# Substitutions in a minibinder against translation initiation factor 1A

The target was translation initiation factor 1A from Euryarchaeota.

Target sequence: MPKKRGGGEPQEVDVSRIRKPNPEEEEMFAVVDLKVGGPHLKVICEDGKERLARIPGRFRRRMWIKVGDVVIVKLWQYEKDKCDVVHKYSPVEVEKLKEKGYLKALEPYMGMVF

Starting minibinder: HRRNMSLEEMLNFYDGMYDRYEGDPDYEEYDARFLAAMNEAGAESDEERLAFYRQHLRPAEEMEARMAAKRAAQ

Predicted structure:
Amino acid sequence: MPKKRGGGEPQEVDVSRIRKPNPEEEEMFAVVDLKVGGPHLKVICEDGKERLARIPGRFRRRMWIKVGDVVIVKLWQYEKDKCDVVHKYSPVEVEKLKEKGYLKALEPYMGMVF
Amino acid sequence: HRRNMSLEEMLNFYDGMYDRYEGDPDYEEYDARFLAAMNEAGAESDEERLAFYRQHLRPAEEMEARMAAKRAAQ
Repeated sequence: MPKKRGGGEPQEVDVSRIRKPNPEEEEMFAVVDLKVGGPHLKVICEDGKERLARIPGRFRRRMWIKVGDVVIVKLWQYEKDKCDVVHKYSPVEVEKLKEKGYLKALEPYMGMVF
Repeated sequence: HRRNMSLEEMLNFYDGMYDRYEGDPDYEEYDARFLAAMNEAGAESDEERLAFYRQHLRPAEEMEARMAAKRAAQ
């Protein structure tokens, strides 16, 4: 039996609470390939396409990005080769998403960075 | 004072500056330097990030004061 409150694994993340991309908003998983400079990144999206991503201004001072991070991107309305970063996962969240199969389409590309 | 803010309170302070001054060339220059410092620091834990925000708080408050004075003069 898992221990009660105060056990050895207090911050395990419940996958049902982890934000997922909304396809109706043209969101998808992506992995950060390269930091381009300023708010700009190159990402590889789960559809296999490389895109130029931008960290929107409201996120710039709170979003700490490194190569290899998994993010949610939202495609621009009229320029689908570009996208905005709208969410970044912690390493614990990435591990849980992988474990539960949510990142299967992205996983081939996660090994291509760094 | 502000040096004792929680991480969320600190983020709300910086968000407020963005909300008020985004688009102003002087603020944008400051913001670019702040982003460059973030990239160099590469903070990963909440503790490291809070320390970064605290370390940069005085320059941020000076920029806030400068921007507020500029807006009041218009």

All structures and binding effects described here are computed predictions, untested by experiment.

## Asparagine in place of Leu11, leucine in place of Asn39

A binder with asparagine at 11 and leucine at 39 ranked lower than the starting design, which remained the parent sequence, the best so far. In helix 1, Leu11 had packed on the target's Arg62, whereas asparagine only grazed Arg61. In helix 2, Leu39 packed against the target's Lys35, Leu41 and Ile65 but could not keep Asn39's hydrogen bond to Lys35. Either substitution could have been responsible.

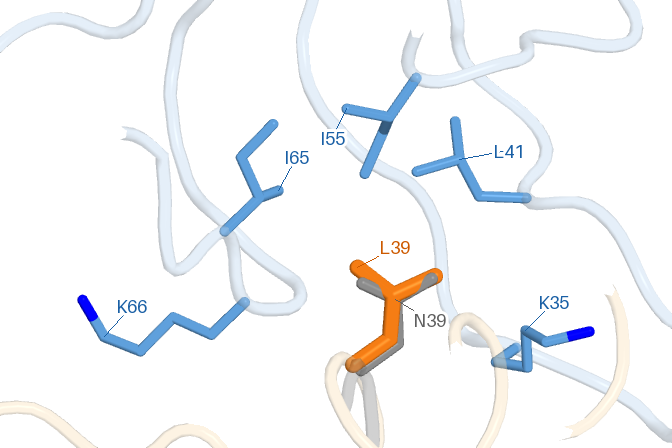
Leucine in place of Asn39 near the target's Lys35, Leu41 and Ile65, with the old binder laid onto the new pose (old side chain gray, new orange, target residues blue). Only one of the repeated predictions is pictured each time, with dashes for its possible hydrogen bonds; the description keeps to bonds found in a majority of the models.

## Phenylalanine in place of Leu35

Phenylalanine at binder position 35 was predicted to stabilize the complex. Leucine, in helix 2, had packed only on the target's Arg60. The ring kept that contact and also reached Gly38, Pro39 and Ile55, probably because a broad, flat side chain covered this patch more fully. The variant became the parent sequence.

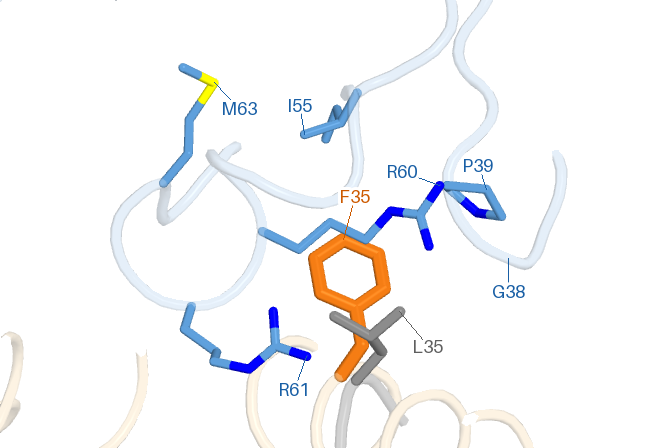
Phenylalanine in place of Leu35, with the target's Gly38, Pro39, Ile55 and Arg60.

## Phenylalanine in place of Ala41, valine in place of Phe52

Computed binding went down with phenylalanine at 41 and valine at 52. The binder's Ala41 had brushed the target's Trp64, and its bulkier replacement found no steady partner. Val52, in helix 3, still packed on Trp64, though with less surface to offer than a ring. Hydrogen bonds to the target's Arg61 and Lys35 also disappeared. Neither substitution was kept.

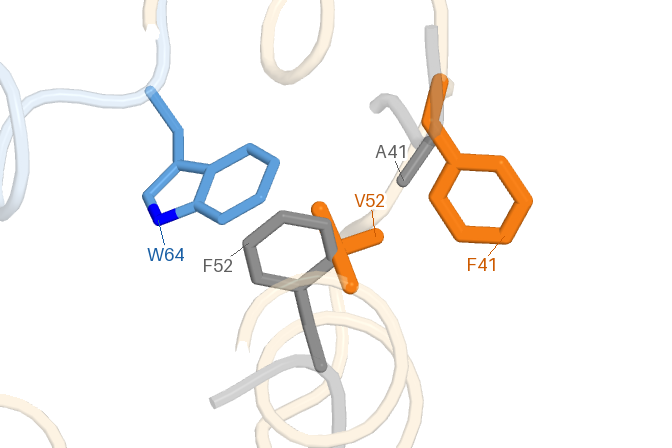
Phenylalanine in place of Ala41 and valine in place of Phe52, with the target's Trp64.

## Phenylalanine in place of Met38

The variant with phenylalanine at binder position 38 ranked far lower and was dropped. From helix 2, Met38 had packed against the target's Arg60, Arg61 and Trp64. The variant could not be docked reliably, so there were no new contacts to explain the fall.

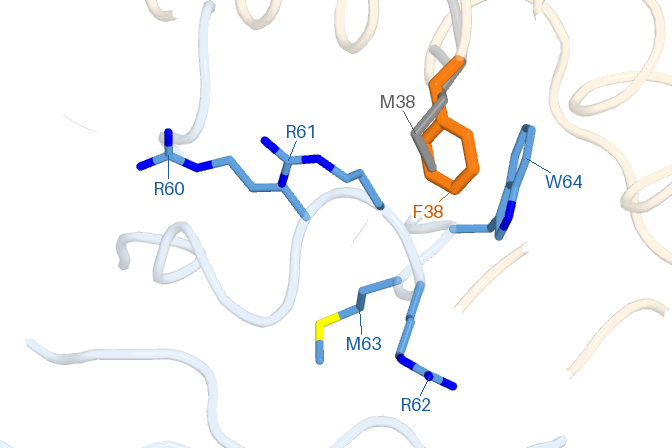
Phenylalanine in place of Met38, laid onto the earlier design's pose beside the target's Arg60, Arg61 and Trp64.

## Tryptophan in place of Phe52

Tryptophan at binder position 52 left computed binding about level. Like phenylalanine, it packed on the target's Trp64, and its larger ring found no additional partner. Hydrogen bonds to the target's Arg61 and Lys35 were lost elsewhere with little net effect. The parent sequence kept Phe52.

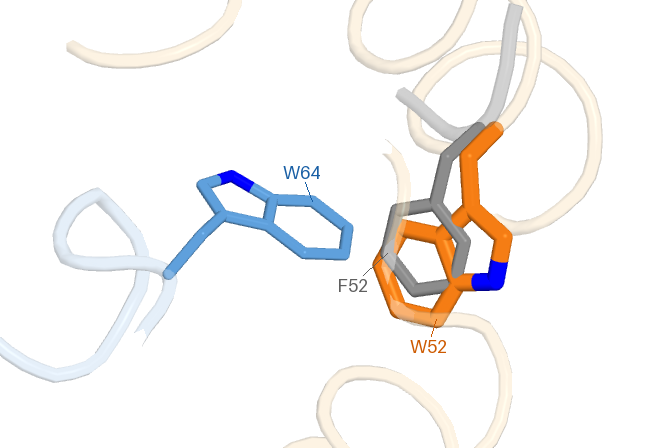
Tryptophan in place of Phe52, beside the target's Trp64.

## Glutamine in place of Met38, phenylalanine in place of Arg49

Together, glutamine at 38 and phenylalanine at 49 were expected to hurt badly and were not retained. The binder's Met38 and Arg49 had both packed on the target's Trp64, with Arg49, in helix 3, also lying near the like-charged Lys88. Altering both may have disrupted the packing around Trp64, but the modeled complex was too uncertain to tell.

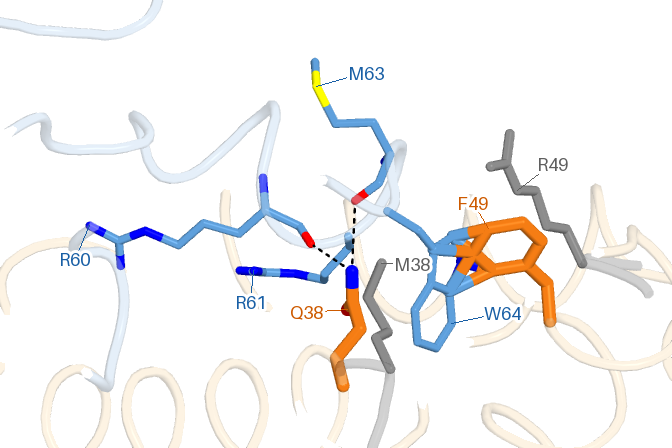
Glutamine in place of Met38 and phenylalanine in place of Arg49, with the target's Arg60, Arg61 and Trp64.

## Tyrosine in place of Phe52

With tyrosine at 52, the binder underperformed in silico. The ring still packed on the target's Trp64, while its hydroxyl made no hydrogen bond to the target. The binder's Asn39 switched its hydrogen bond from the target's Lys35 to the Ile65 backbone, and its Glu28 gained a salt bridge to Arg60. These shifts did not clearly explain the decline. Phe52 stayed.

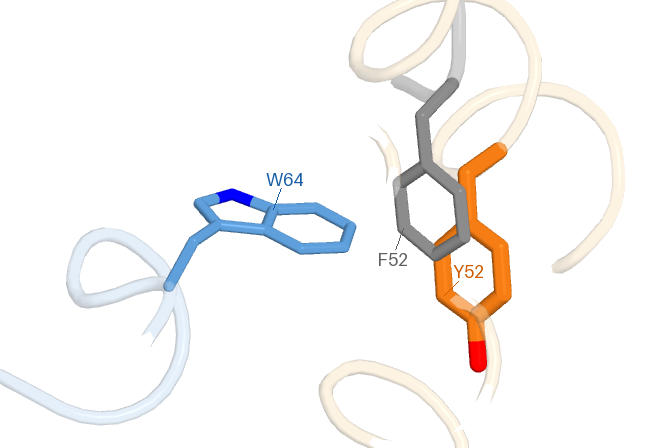
Tyrosine in place of Phe52, next to the target's Trp64.

## Phenylalanine in place of Met38, lysine in place of Arg49

Pairing phenylalanine at 38 with lysine at 49 raised computed binding, and both entered the parent sequence. Where methionine had touched the target's Arg60, Arg61 and Trp64, the ring lay along Arg61, Arg62, Met63 and Trp64. Lys49 kept the packing on Trp64 without arginine's close approach to the target's Lys88. The binder's Asp15 gained a salt bridge to Arg61, while its Asp31 lost one to Arg60.

Phe38 alone had ranked far lower, so its effect depended on position 49. Perhaps the slimmer lysine eased crowding or repulsion, although it was never tested alone.

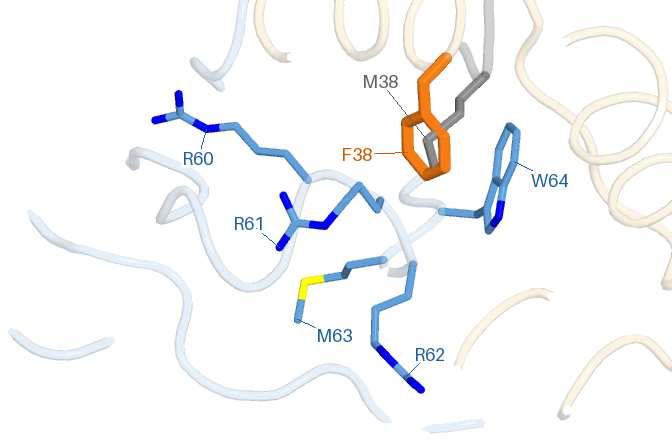
Phenylalanine in place of Met38, along the target's Arg61, Arg62, Met63 and Trp64.

## Methionine in place of Tyr53

Methionine at binder position 53 was predicted to destabilize the complex severely, leaving no trustworthy binding geometry. Tyr53, in helix 3, had packed on the target's Trp64 and hydrogen-bonded to both that residue and the Arg61 backbone. Methionine has neither the ring nor the hydroxyl, which likely accounted for the loss. Tyrosine was retained.

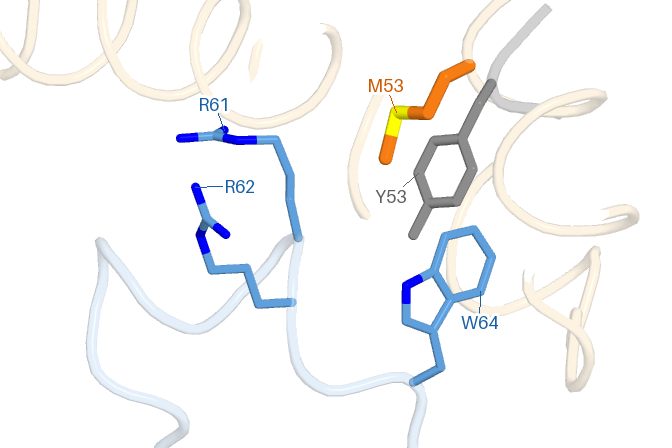
Methionine in place of Tyr53, with the target's Arg61, Arg62 and Trp64.

## Valine in place of Asn12, tyrosine in place of Phe38

This variant, carrying valine at 12 and tyrosine at 38, ranked far below the parent sequence and was set aside. The binder's Asn12 had only skimmed the target's Arg62, whereas its Phe38 had packed along the stretch from Arg61 to Trp64. That made position 38 the likelier cause, but no dependable complex emerged to confirm it.

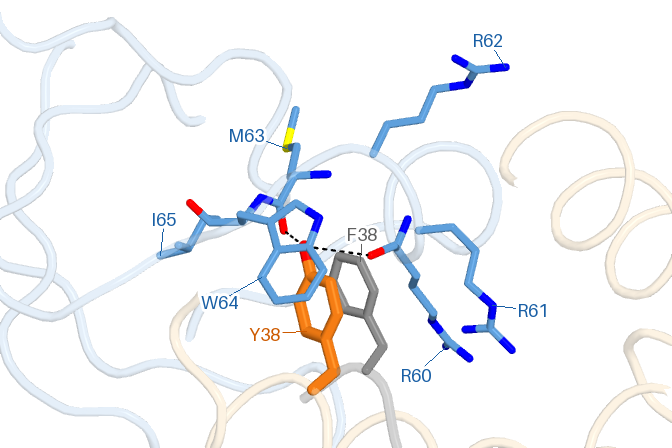
Tyrosine in place of Phe38, with the target's residues Arg60 through Ile65.

## Valine in place of Phe35, lysine in place of Phe38

Valine at 35 and lysine at 38 made little difference to predicted binding. Val35 kept the target's Arg60 but no longer reached Gly38 or Pro39. Lys38 packed on the target's Arg61 and Trp64 and hydrogen-bonded to the backbone of Arg60 and Met63, as suits a long chain with an amine tip. These bonds, and new ones from helix 1 to Arg62, may have offset the lost packing. Both phenylalanines stayed.

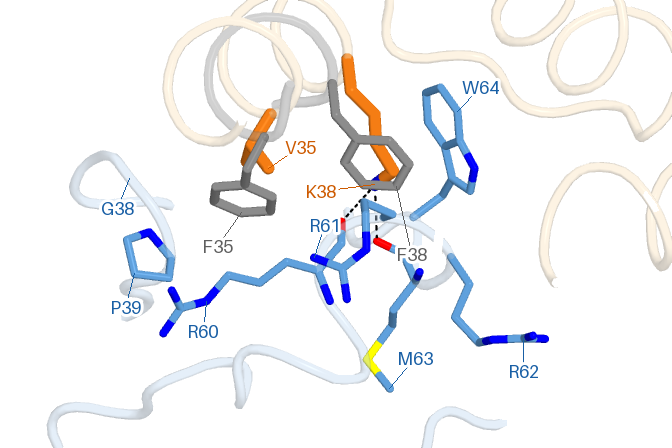
Valine in place of Phe35 and lysine in place of Phe38, with the target's Gly38, Pro39 and Arg60 through Trp64.

## Isoleucine in place of Tyr53

Computed binding fell sharply with isoleucine at binder position 53, and the variant had no credible placement on the target. Like methionine, isoleucine could not supply tyrosine's hydrogen bonds to the target's Arg61 and Trp64. Hydrophobic bulk alone seemed insufficient, and Tyr53 remained.

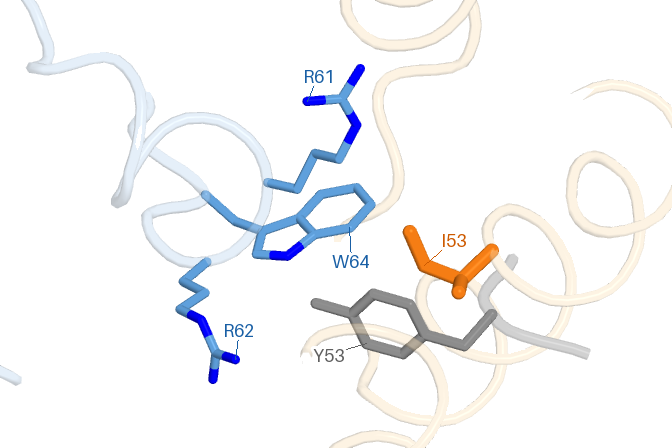
Isoleucine in place of Tyr53, near the target's Arg61, Arg62 and Trp64.

## Tyrosine in place of Phe38

On its own, tyrosine at binder position 38 underperformed heavily in silico and was rejected. Again the binding geometry was unresolved, so Val12 had not been needed for the earlier drop. Lysine's polar tip had been tolerated here alongside Val35, suggesting a problem of shape: a hydroxyl on a rigid ring may not have fitted against the target's Arg61 to Trp64.

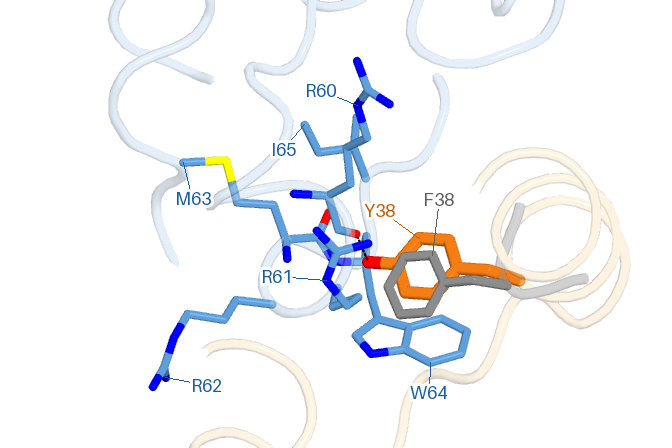
Tyrosine in place of Phe38, beside the target's Arg61, Arg62, Met63 and Trp64.

## Glutamine in place of Glu44

The ranking hardly moved with glutamine at binder position 44. In the loop between helices 2 and 3, glutamate had made only glancing contact with the target's Lys66, and glutamine packed against it. The negative charge apparently contributed little, but the parent sequence kept Glu44.

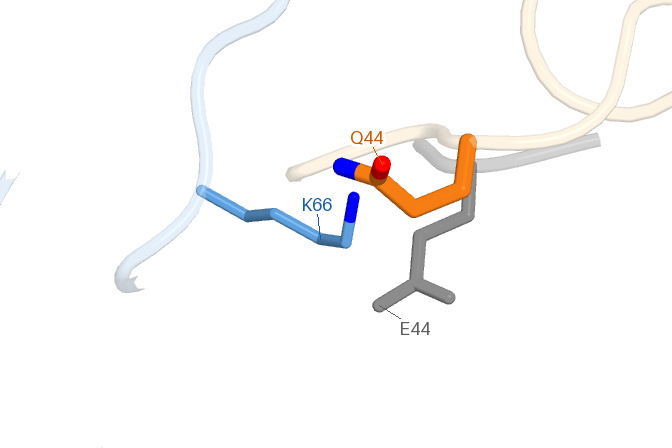
Glutamine in place of Glu44, with the target's Lys66.

## Isoleucine in place of Phe35, glutamine in place of Phe38

Isoleucine at 35 with glutamine at 38 was expected to hurt substantially. Ile35 held on to the target's Arg60 but lost Gly38 and Pro39. Gln38 packed on the target's Arg61 and Trp64 and hydrogen-bonded to the backbone of Arg60, Arg61 and Met63. Salt bridges shifted too, with gains at the target's Arg58 and Arg60 and a loss at Arg61. The contacts resembled those of the Val35 and Lys38 variant and left the much poorer result unexplained. Neither substitution was carried forward.

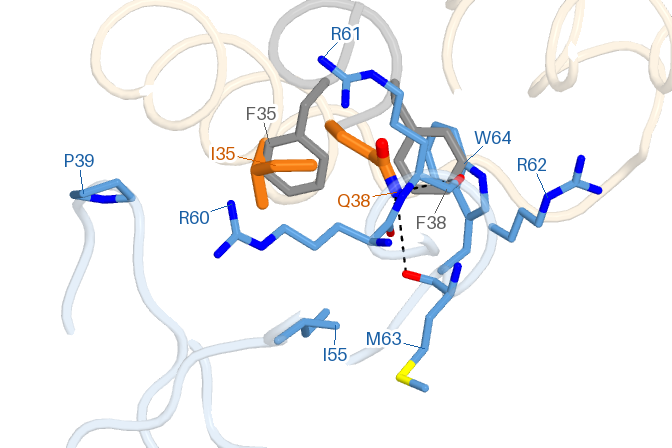
Isoleucine in place of Phe35 and glutamine in place of Phe38, with the target's Pro39 and Arg60 through Trp64.

## Alanine in place of Gly42

Alanine at binder position 42 ranked lower, so glycine stayed. Both residues sat in a loop at the fringe of the target's Trp64, and the contacts offered no explanation. Glycine may have allowed a backbone turn that alanine makes less easily.

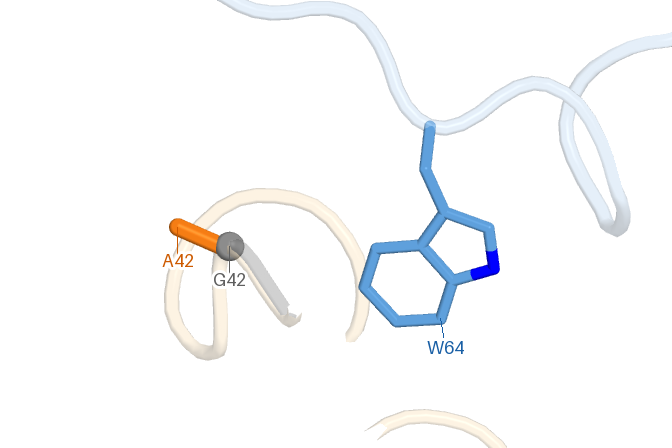
Alanine in place of Gly42, near the target's Trp64.

## Glutamate in place of Lys49

Glutamate at binder position 49 was predicted to destabilize the complex greatly, and no reliable docking was found. Lysine had packed on the target's Trp64, where its long chain and positive charge could suit an aromatic face. The shorter, negative glutamate presumably matched it poorly, despite the target's many basic residues. Lys49 was kept.

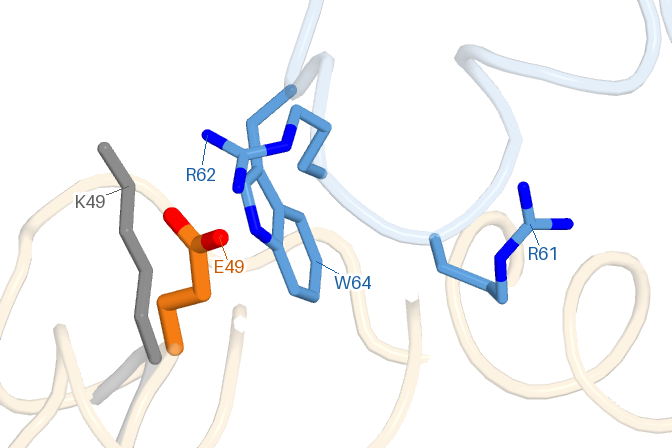
Glutamate in place of Lys49, laid onto the earlier design's pose with the target's Arg61, Arg62 and Trp64.

## Phenylalanine in place of Tyr14, tryptophan in place of Tyr27

The binder with phenylalanine at 14 and tryptophan at 27 underperformed in silico and was not adopted. Phe14 packed on the target's Arg61 as tyrosine had, and Trp27 turned a marginal contact with that arginine into packing. However, the binder's Asp15 lost its salt bridge to Arg61, which may have outweighed the gain. The substitutions were not tested separately.

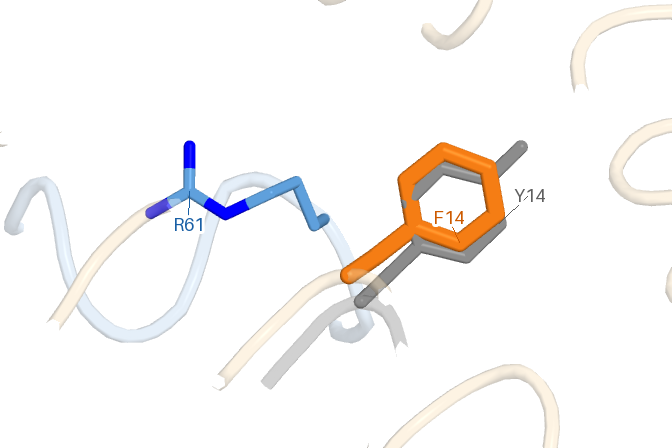
Phenylalanine in place of Tyr14, beside the target's Arg61.

## Lysine in place of Leu11

With lysine at binder position 11, computed binding went up, and the variant became the parent sequence. Lysine preserved leucine's packing on the target's Arg62, although it brought a like charge close by. Meanwhile, the binder's Glu8 gained a salt bridge and its Asn12 a hydrogen bond to Arg62. These additions plausibly outweighed both the repulsion and the lost packing of the binder's Ala41 on Trp64.

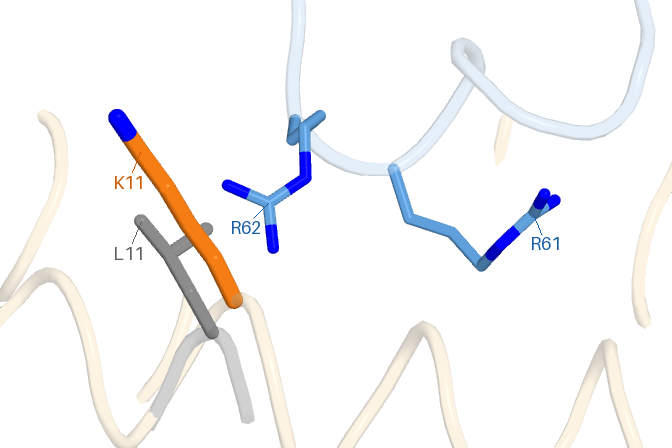
Lysine in place of Leu11, with the target's Arg61 and Arg62.

## The final design and what the predictions favor

The best design overall carried Lys11, Phe35, Phe38 and Lys49. It ranked far higher than the starting binder, with a confidently predicted interface.

Final sequence: HRRNMSLEEMKNFYDGMYDRYEGDPDYEEYDARFFAAFNEAGAESDEEKLAFYRQHLRPAEEMEARMAAKRAAQ

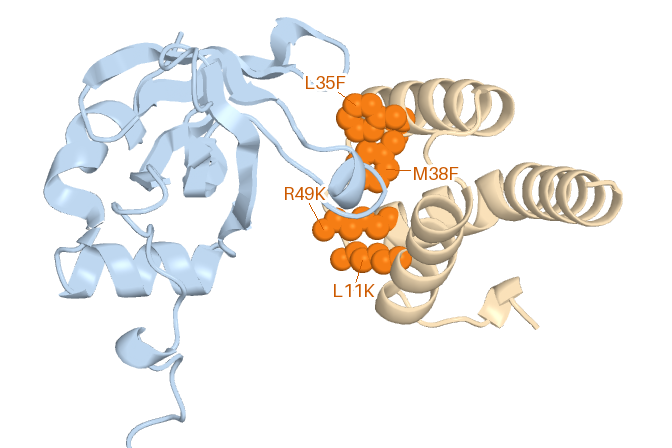
The final complex, with the target pale blue, the binder pale orange and side chains that differ from the start as orange spheres.

The predictions favor a binder that surrounds the target's Arg61, Arg62 and Trp64. Around Trp64, they favor tyrosine at binder position 53 for packing and hydrogen bonds, phenylalanine or tryptophan at 52, and phenylalanine at 38 paired with lysine at 49. Phenylalanine at 35 extended the interface over the target's Gly38 and Pro39.

The target's arginines appeared to want both packing and polar partners. The binder's Tyr14, Tyr18 and Phe34 packed on Arg61, with Asp15 and Asp31 supplying salt bridges. Its Glu8, Asn12 and Asp15 bonded to Arg62, while Lys11 lay alongside.

The models argue against methionine or isoleucine at binder position 53, tyrosine at 38 or 52, glutamate at 49 and alanine at 42. Both variants with glutamine at 38 also ranked far lower, though each carried another substitution. Positions 38 and 49 are best judged together, since the same phenylalanine was predicted to hurt with arginine at 49 and to help when it came with lysine.